Recognition of ribosomal protein bS6 by a helical minibinder

The site on bS6, a small ribosomal subunit protein from Nitrospinaceae, posed a problem of mixed chemistry. Its strands displayed aliphatic and aromatic side chains among charged ones, flanked by a loop with exposed backbone groups and a charge-rich helix. A binder had to cover nonpolar surface while compensating the polar groups it removed from water.

Target sequence: MRHYQTVIILKPDLDEGHVDQAVEKLNELLEKCDGKDTRLEKWGKKRLAYRIKKNKFGYYLNWFHTCDPSRIADFEKELQLYDLVIKYMVIRLEEKDLDRLLKPIEETAAEEASGEGTEKAGESSDKKEPENKEQEKKEPEKKEESPASA

Starting binder, 91 residues: MDIFDRIKKTFRELLKAFRELEGDDDTEIIRKLAKLFAQFAPLLKEMGADDLADALKDFLESREYSRVRIIDYLFRIKDYIDEVEEKRRKQ

Predicted complex (target, then binder):
Amino acid sequence: MRHYQTVIILKPDLDEGHVDQAVEKLNELLEKCDGKDTRLEKWGKKRLAYRIKKNKFGYYLNWFHTCDPSRIADFEKELQLYDLVIKYMVIRLEEKDLDRLLKPIEETAAEEASGEGTEKAGESSDKKEPENKEQEKKEPEKKEESPASA
Amino acid sequence: MDIFDRIKKTFRELLKAFRELEGDDDTEIIRKLAKLFAQFAPLLKEMGADDLADALKDFLESREYSRVRIIDYLFRIKDYIDEVEEKRRKQ
Repeated sequence: MRHYQTVIILKPDLDEGHVDQAVEKLNELLEKCDGKDTRLEKWGKKRLAYRIKKNKFGYYLNWFHTCDPSRIADFEKELQLYDLVIKYMVIRLEEKDLDRLLKPIEETAAEEASGEGTEKAGESSDKKEPENKEQEKKEPEKKEESPASA
Repeated sequence: MDIFDRIKKTFRELLKAFRELEGDDDTEIIRKLAKLFAQFAPLLKEMGADDLADALKDFLESREYSRVRIIDYLFRIKDYIDEVEEKRRKQ
């Protein structure tokens, strides 16, 4: 049994309910491979530094868990097959890393709560998240999708 | 030592440093990561991966060293490594 840090990027157009469902599915996939959740951090929807599967945004998860080294390849296969996961990286940890990485569990929860600030003044959907565009609108991007015929 | 072997070795060191990163304000580890990222640019140019080398240079100049950005560039380097390994396995 080894400890891992798995970084996951999910599709960006998931509301929090769908993110919760995705996390439940991820836990099912891990348990199917005899792994165990230790801590999963939701970092939220962020702009990607580069386009991944035509997405400009992604929802980041930072996930600490265990898995038998003989089963980790099966787990990676499950991640690869899961539609909502657009990127993943499984990083094997050493015992020293684990103590350092897991020590702020309580701090992380408190920090997340205090950083929430905005209590969601009401379900007004985030109709304009970043509006900062140095260039133009999204319309220039459809040129990049012009299919290069095979 | 093969340039690609040096890239893979440096990537392992990058992951090792990333595992020590606890938050976006961990200046010591972020500085260590930035130094490791800087080692990739000349190696990538030697391999002909100029686009990725230039992207890493822009990243380092931006000084936007959040955990999210670091992860994005970890993915880019990993993708490159996987792509080269796939190519070599088919040949």

The binder presented its first and fourth helices to the site. Each variant was built on and compared with the template, the best design up to that point. Substituted residues always belonged to the binder, and their contact partners to the target. All structures and effects on binding came from computation, not measurement.

(1) Asp72→Gly + Phe75→Met. Asp72 had hydrogen-bonded to the target's Tyr60 and Ala49 backbone, while Phe75 covered Val7, Ile9, Lys87, Tyr88 and Met89. The result was a predicted loss. Methionine kept the same partners, but glycine only grazed the loop, making the missing hydrogen bonds the likelier cause.

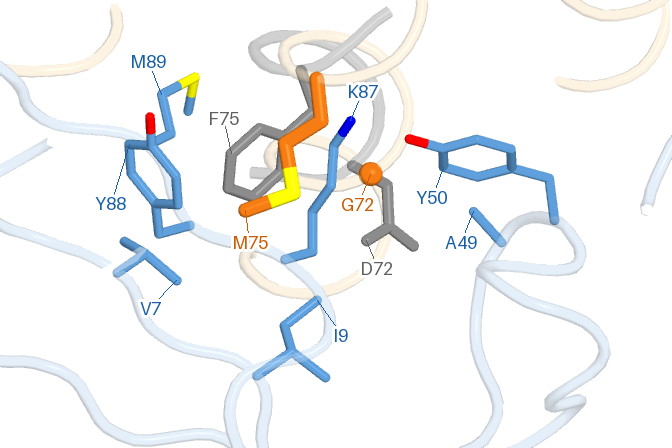
Asp72→Gly + Phe75→Met, with old side chains gray, new ones orange and target residues, including Val7, Ala49 and Met89, blue. These views use one predicted model apiece and draw its polar contacts as dashes; the description keeps to bonds found in a majority of the models.

(2) Lys32→Pro + Asp72→Gly + Phe75→Met + Arg76→Phe. Beyond the previous pair, Arg76 had rested on target Tyr50, and Lys32 had no lasting partner. A large predicted loss followed. Phe76 reached Ala49, Tyr50 and Ile52, but the binder shifted and its Arg19 lost contacts. Proline may also have strained the second helix.

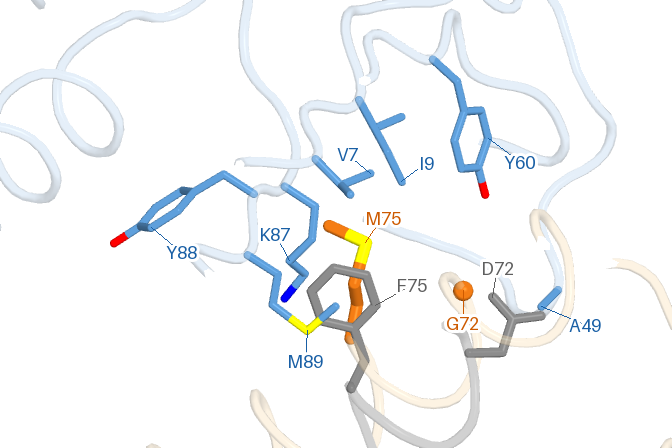
Asp72→Gly + Phe75→Met near target Ala49, Tyr60 and Met89.

(3) Lys16→Arg + Arg19→Ser + Asp72→Gly. Lys16 had lacked steady contacts, Asp72 held the loop, and Arg19 touched target Ile91 and Leu93 while bonding to Asp97 and the Arg92 backbone. The variant showed a predicted loss. Arg16 formed salt bridges with Glu94 and Asp97, apparently too little to replace the bonds surrendered.

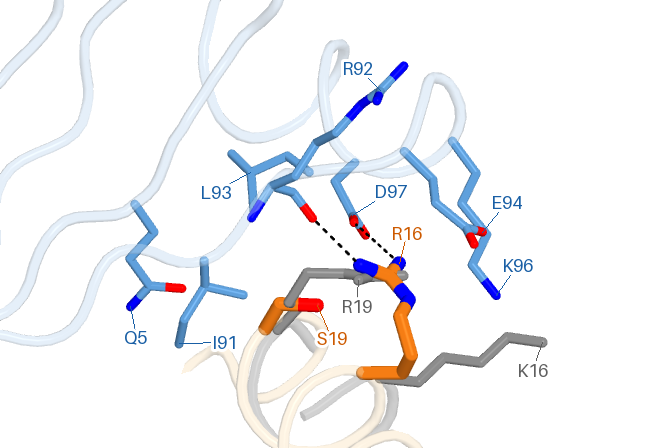
Lys16→Arg + Arg19→Ser beside target Ile91, Glu94 and Asp97.

(4) Arg67→Gln + Asp72→Gly. Arg67 had lain against target Trp43, and Asp72 linked Ala49 with Tyr60. The predicted loss was large. Gln67 still met Trp43, whereas Gly72 again gave up the hydrogen bonds. That probably contributed, although the contacts did not explain the size of the loss.

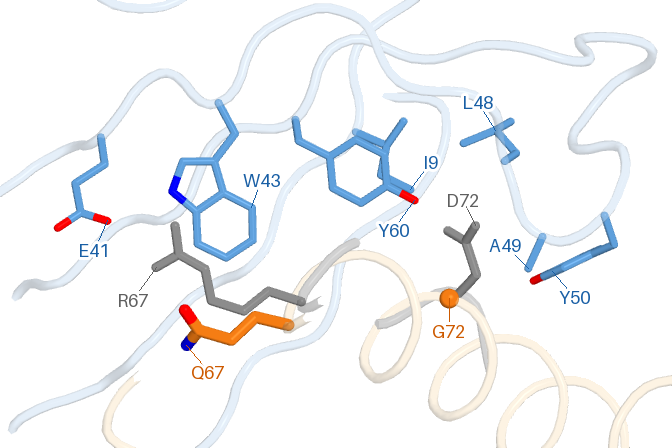
Arg67→Gln + Asp72→Gly with target Trp43, Ala49 and Tyr60.

(5) Arg19→Phe + Phe75→Arg + Asp79→Tyr. Arg19 and Asp79 had formed salt bridges with target Asp97 and Lys87, respectively, and Phe75 covered the strands. This combination gave a large predicted loss, with no reliable placement of the binder. Removing both ion pairs while bringing charge to a largely nonpolar patch was a plausible cause.

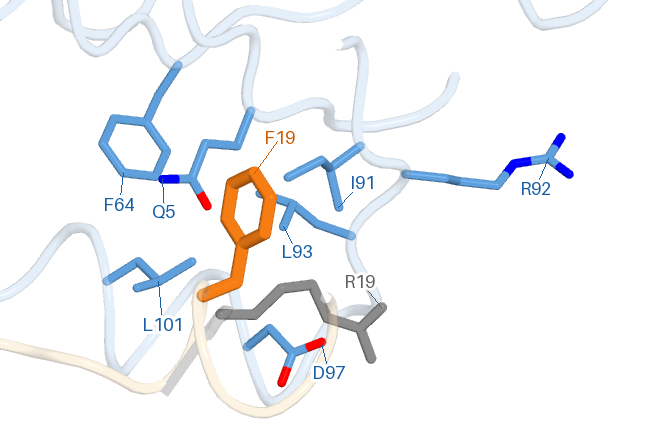
Arg19→Phe, overlaid on the template's pose, near target Ile91, Leu93 and Asp97.

(6) Glu22→Ala + Val68→Ala + Tyr73→Leu. Glu22 had brushed target Arg100, Val68 sat among Trp43, Lys46 and Tyr60, and Tyr73 touched Ala49. There was a large predicted loss. Ala22 found Pro104, but Ala68 retained only Lys46 and Leu73 disengaged. Thinner coverage around Tyr60 and the loop may have been responsible.

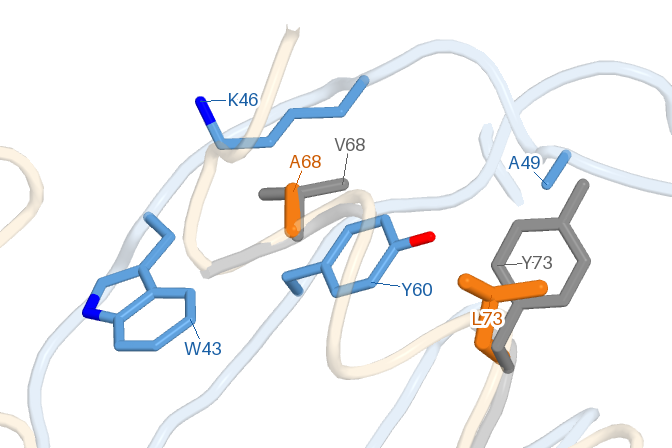
Val68→Ala + Tyr73→Leu facing target Trp43, Lys46, Ala49 and Tyr60.

(7) Glu20→Phe + Asp72→Glu. Glu20 had scarcely reached target Arg100, while Asp72 bonded to Ala49 and Tyr60. The pair produced a large predicted loss. Phe20 settled against Arg100, and Glu72 kept the backbone bond but lost the one to Tyr60. The longer acid perhaps fitted poorly despite its unchanged charge.

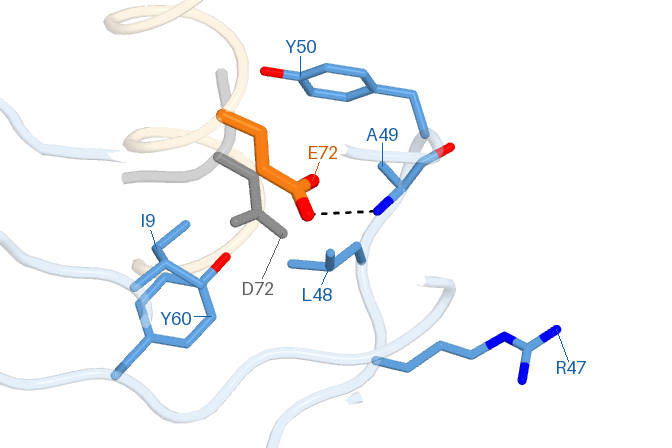
Asp72→Glu beside target Leu48, Ala49, Tyr50 and Tyr60.

(8) Arg69→Trp + Asp79→Phe. Arg69 had touched target Ala49 and bonded to the Arg47 backbone, and Asp79 paired with Lys87. A large loss was predicted, and no dependable binding geometry emerged. Added bulk or the removal of that salt bridge, also removed in variant 5, could have been the cause.

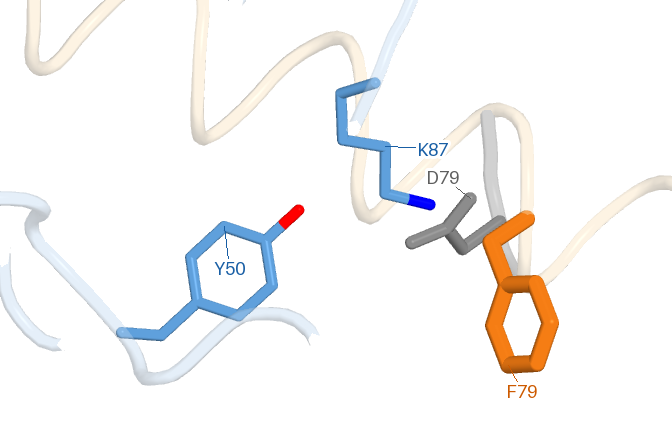
Asp79→Phe, overlaid on the template's pose, near target Tyr50 and Lys87.

(9) Val68→Ser + Tyr73→His. Val68 had contacted target Trp43, Lys46 and Tyr60, and Tyr73 leaned on Ala49. The variant brought a predicted gain and became the template. Ser68 kept Lys46 and, unlike alanine, Tyr60, while His73 only skimmed Ala49. A small hydroxyl group may have suited these polar neighbours, but no new contact explained the gain.

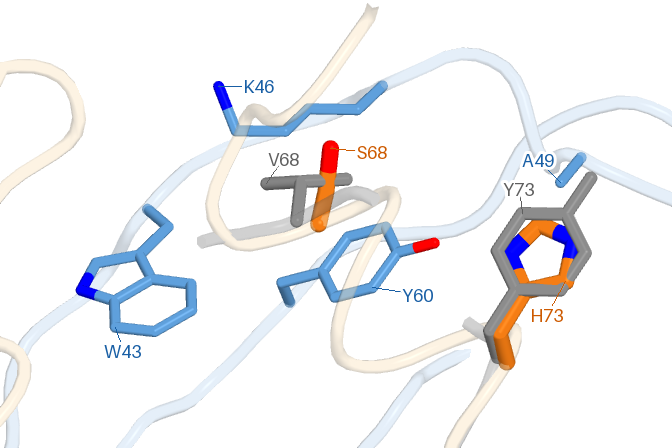
Val68→Ser + Tyr73→His facing target Trp43, Lys46, Ala49 and Tyr60.

(10) His73→Tyr + Phe75→Val. His73 had lightly touched target Ala49, and Phe75 spanned the strands. The outcome was a predicted loss. Tyr73 regained its packing on Ala49, but Val75 reached only Lys87 and Met89. Valine was probably too short to cover Val7, Ile9 and Tyr88.

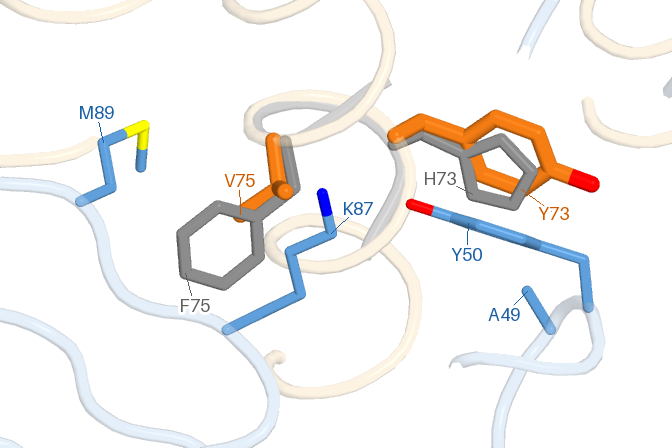
His73→Tyr + Phe75→Val near target Ala49, Lys87 and Met89, with the template overlaid on the new pose.

(11) Lys16→Arg + Arg19→Ser + Arg69→Met + Phe75→Met. Lys16 had lain near the like-charged target Lys96, Arg19 paired with Glu94 and Asp97, Arg69 bonded to the Arg47 backbone, and Phe75 covered the strands. A predicted gain made this the template. Arg16 now paired with Glu94, Ser19 hydrogen-bonded to Asp97, Met69 retained only Ala49, and Met75 kept all the ring's packing partners. No single substitution could be credited, but the result suggested that Gly72 had been the liability in variants 1 and 3.

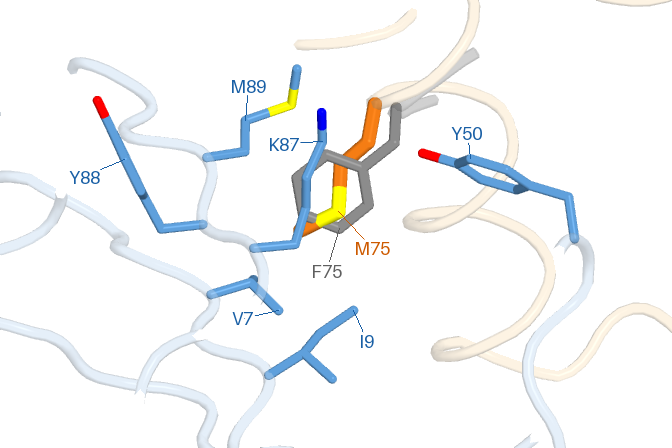
Phe75→Met among target Val7, Ile9, Lys87, Tyr88 and Met89.

(12) Glu20→Phe + Asp72→Gly + Arg88→Leu. Glu20 had sat near the like-charged target Asp97, Asp72 held the loop and Tyr60, and Arg88 made no stable contact. The prediction was essentially unchanged, and the template stayed. Phe20 lay against Asp97, Arg100 and Leu101, possibly offsetting the hydrogen bonds lost with Gly72.

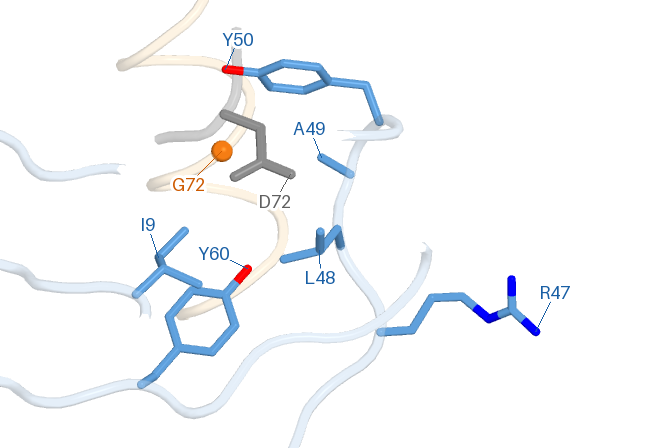
Asp72→Gly beside target Ala49, Tyr50 and Tyr60.

(13) Arg16→Asn + Met69→Trp + Leu74→Phe. Arg16 had paired with target Glu94, Met69 touched Ala49, and Leu74 grazed Met89. Together the substitutions caused a large predicted loss. Trp69 spread over Arg47, Leu48 and Ala49, and Phe74 met Met89, but Asn16 lost the salt bridge. The binder's Phe18 and Ile71 also lost contacts, suggesting that added bulk disturbed packing elsewhere.

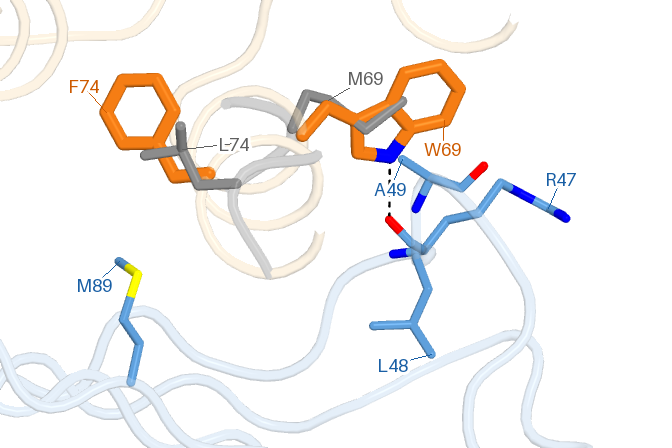
Met69→Trp + Leu74→Phe with target Arg47, Leu48, Ala49 and Met89.

(14) Arg16→Lys + Phe18→Met + Glu22→Thr. Arg16 and Glu22 had paired with target Glu94 and Arg100, respectively, while Phe18 rested on Gln5, Val7 and Ile91. The variant suffered a large predicted loss. Lys16 preserved its salt bridge, Thr22 exchanged Arg100 for Ile105, and Met18 made only glancing contacts as the binder shifted. The aromatic ring had probably helped seat the first helix.

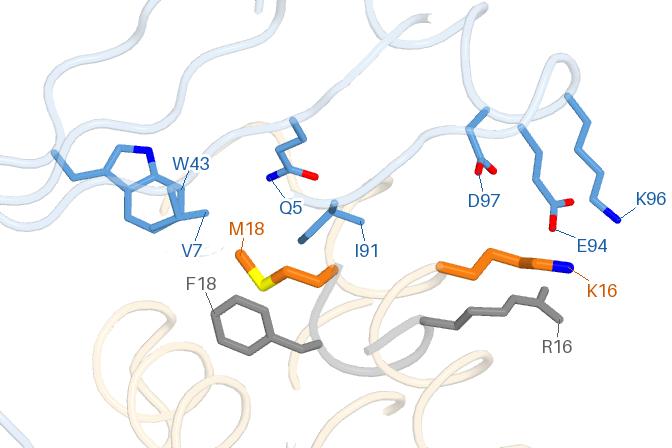
Arg16→Lys + Phe18→Met near target Gln5, Val7, Ile91 and Glu94.

(15) Ala17→Tyr + Glu20→Phe + Ala34→Val. Neither alanine had engaged the target, and Glu20 lay near its Asp97. This set gave a predicted gain and became the template. Phe20 covered Asp97, Arg100 and Leu101, and Arg16 added a salt bridge to Asp97, although Glu22 lost its bridge to Arg100. Replacing repulsion with packing was the likeliest benefit. Tyr17 and Val34 had no steady partners, but indirect effects remained possible.

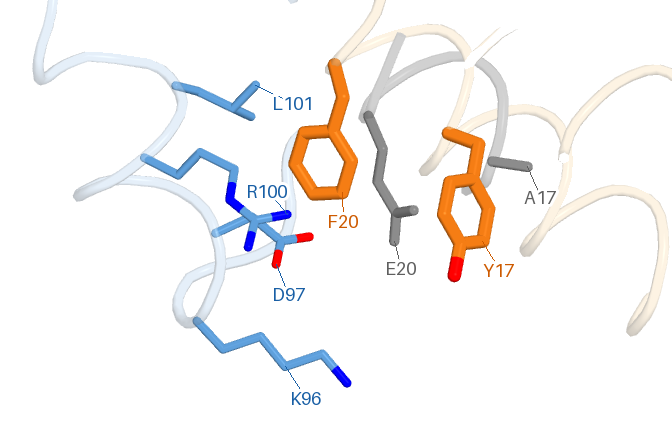
Ala17→Tyr + Glu20→Phe with target Lys96, Asp97, Arg100 and Leu101.

(16) Glu22→Lys + Arg63→Lys. Both lay in binder loops, where Glu22 had brushed target Pro104 and Arg63 had no regular partner. Neither gain nor loss was predicted, so the template was kept. Lys22 merely grazed Arg100 and Ile105, and Lys63 stayed free, consistent with peripheral roles. The binder's Arg67 lost its salt bridge to Glu41 without evident cost.

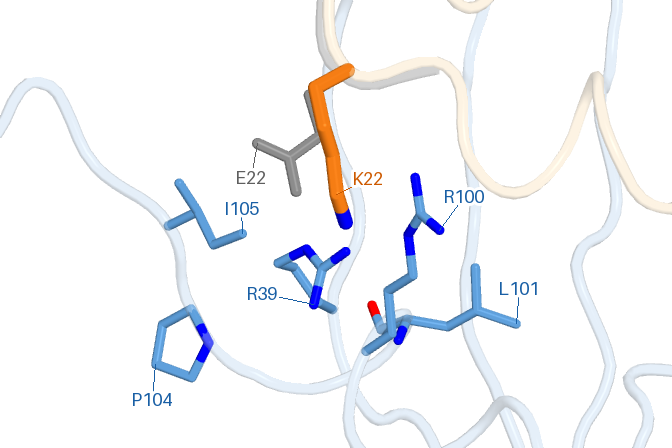
Glu22→Lys near target Arg100, Pro104 and Ile105.

(17) Glu22→Lys + Arg63→Lys + Tyr65→Phe. Of these loop residues, only Glu22 had even a faint contact, with target Pro104. Predicted binding remained about level, and the template stood. Lys22 bonded to the Arg100 backbone but approached the like-charged Arg39, effects that may have cancelled. Lys63 and Phe65 found no lasting partners.

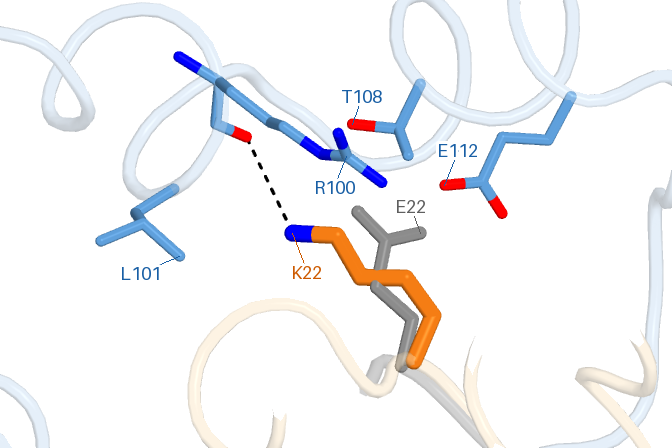
Glu22→Lys near target Arg100 and Leu101, with the template overlaid on the new pose.

The best design was variant 15, which also carried the substitutions of variants 9 and 11. It showed a large predicted gain over the start and a confidently modelled interface.

Final sequence: MDIFDRIKKTFRELLRYFSFLEGDDDTEIIRKLVKLFAQFAPLLKEMGADDLADALKDFLESREYSRSMIIDHLMRIKDYIDEVEEKRRKQ

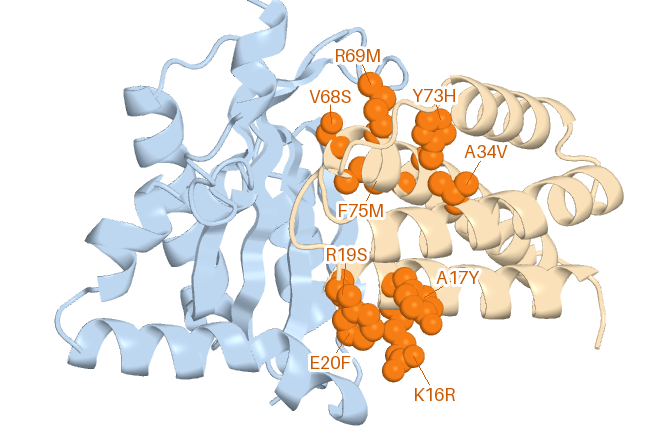
The final complex, with the target pale blue, the binder pale orange and side chains that differ from the start as orange spheres.

The predictions favored nonpolar coverage of the target's strands by the binder's Leu15, Phe18, Ile71, Leu74 and a long side chain, Met or Phe, at position 75. Around this core they favored Asp72 bonded to target Ala49 and Tyr60, Asp79 paired with Lys87, and Arg16 facing Glu94 and Asp97. A small polar Ser68 beside target Lys46 and Tyr60, and an aromatic Phe20 against the target's helix, completed the preferred pattern.

They disfavored variants that removed or lengthened the acid at binder position 72, put valine or arginine at 75, removed the ring at 18, or placed bulky aromatics at 69 or 79. Because every variant combined substitutions, these preferences for individual positions remained inferences.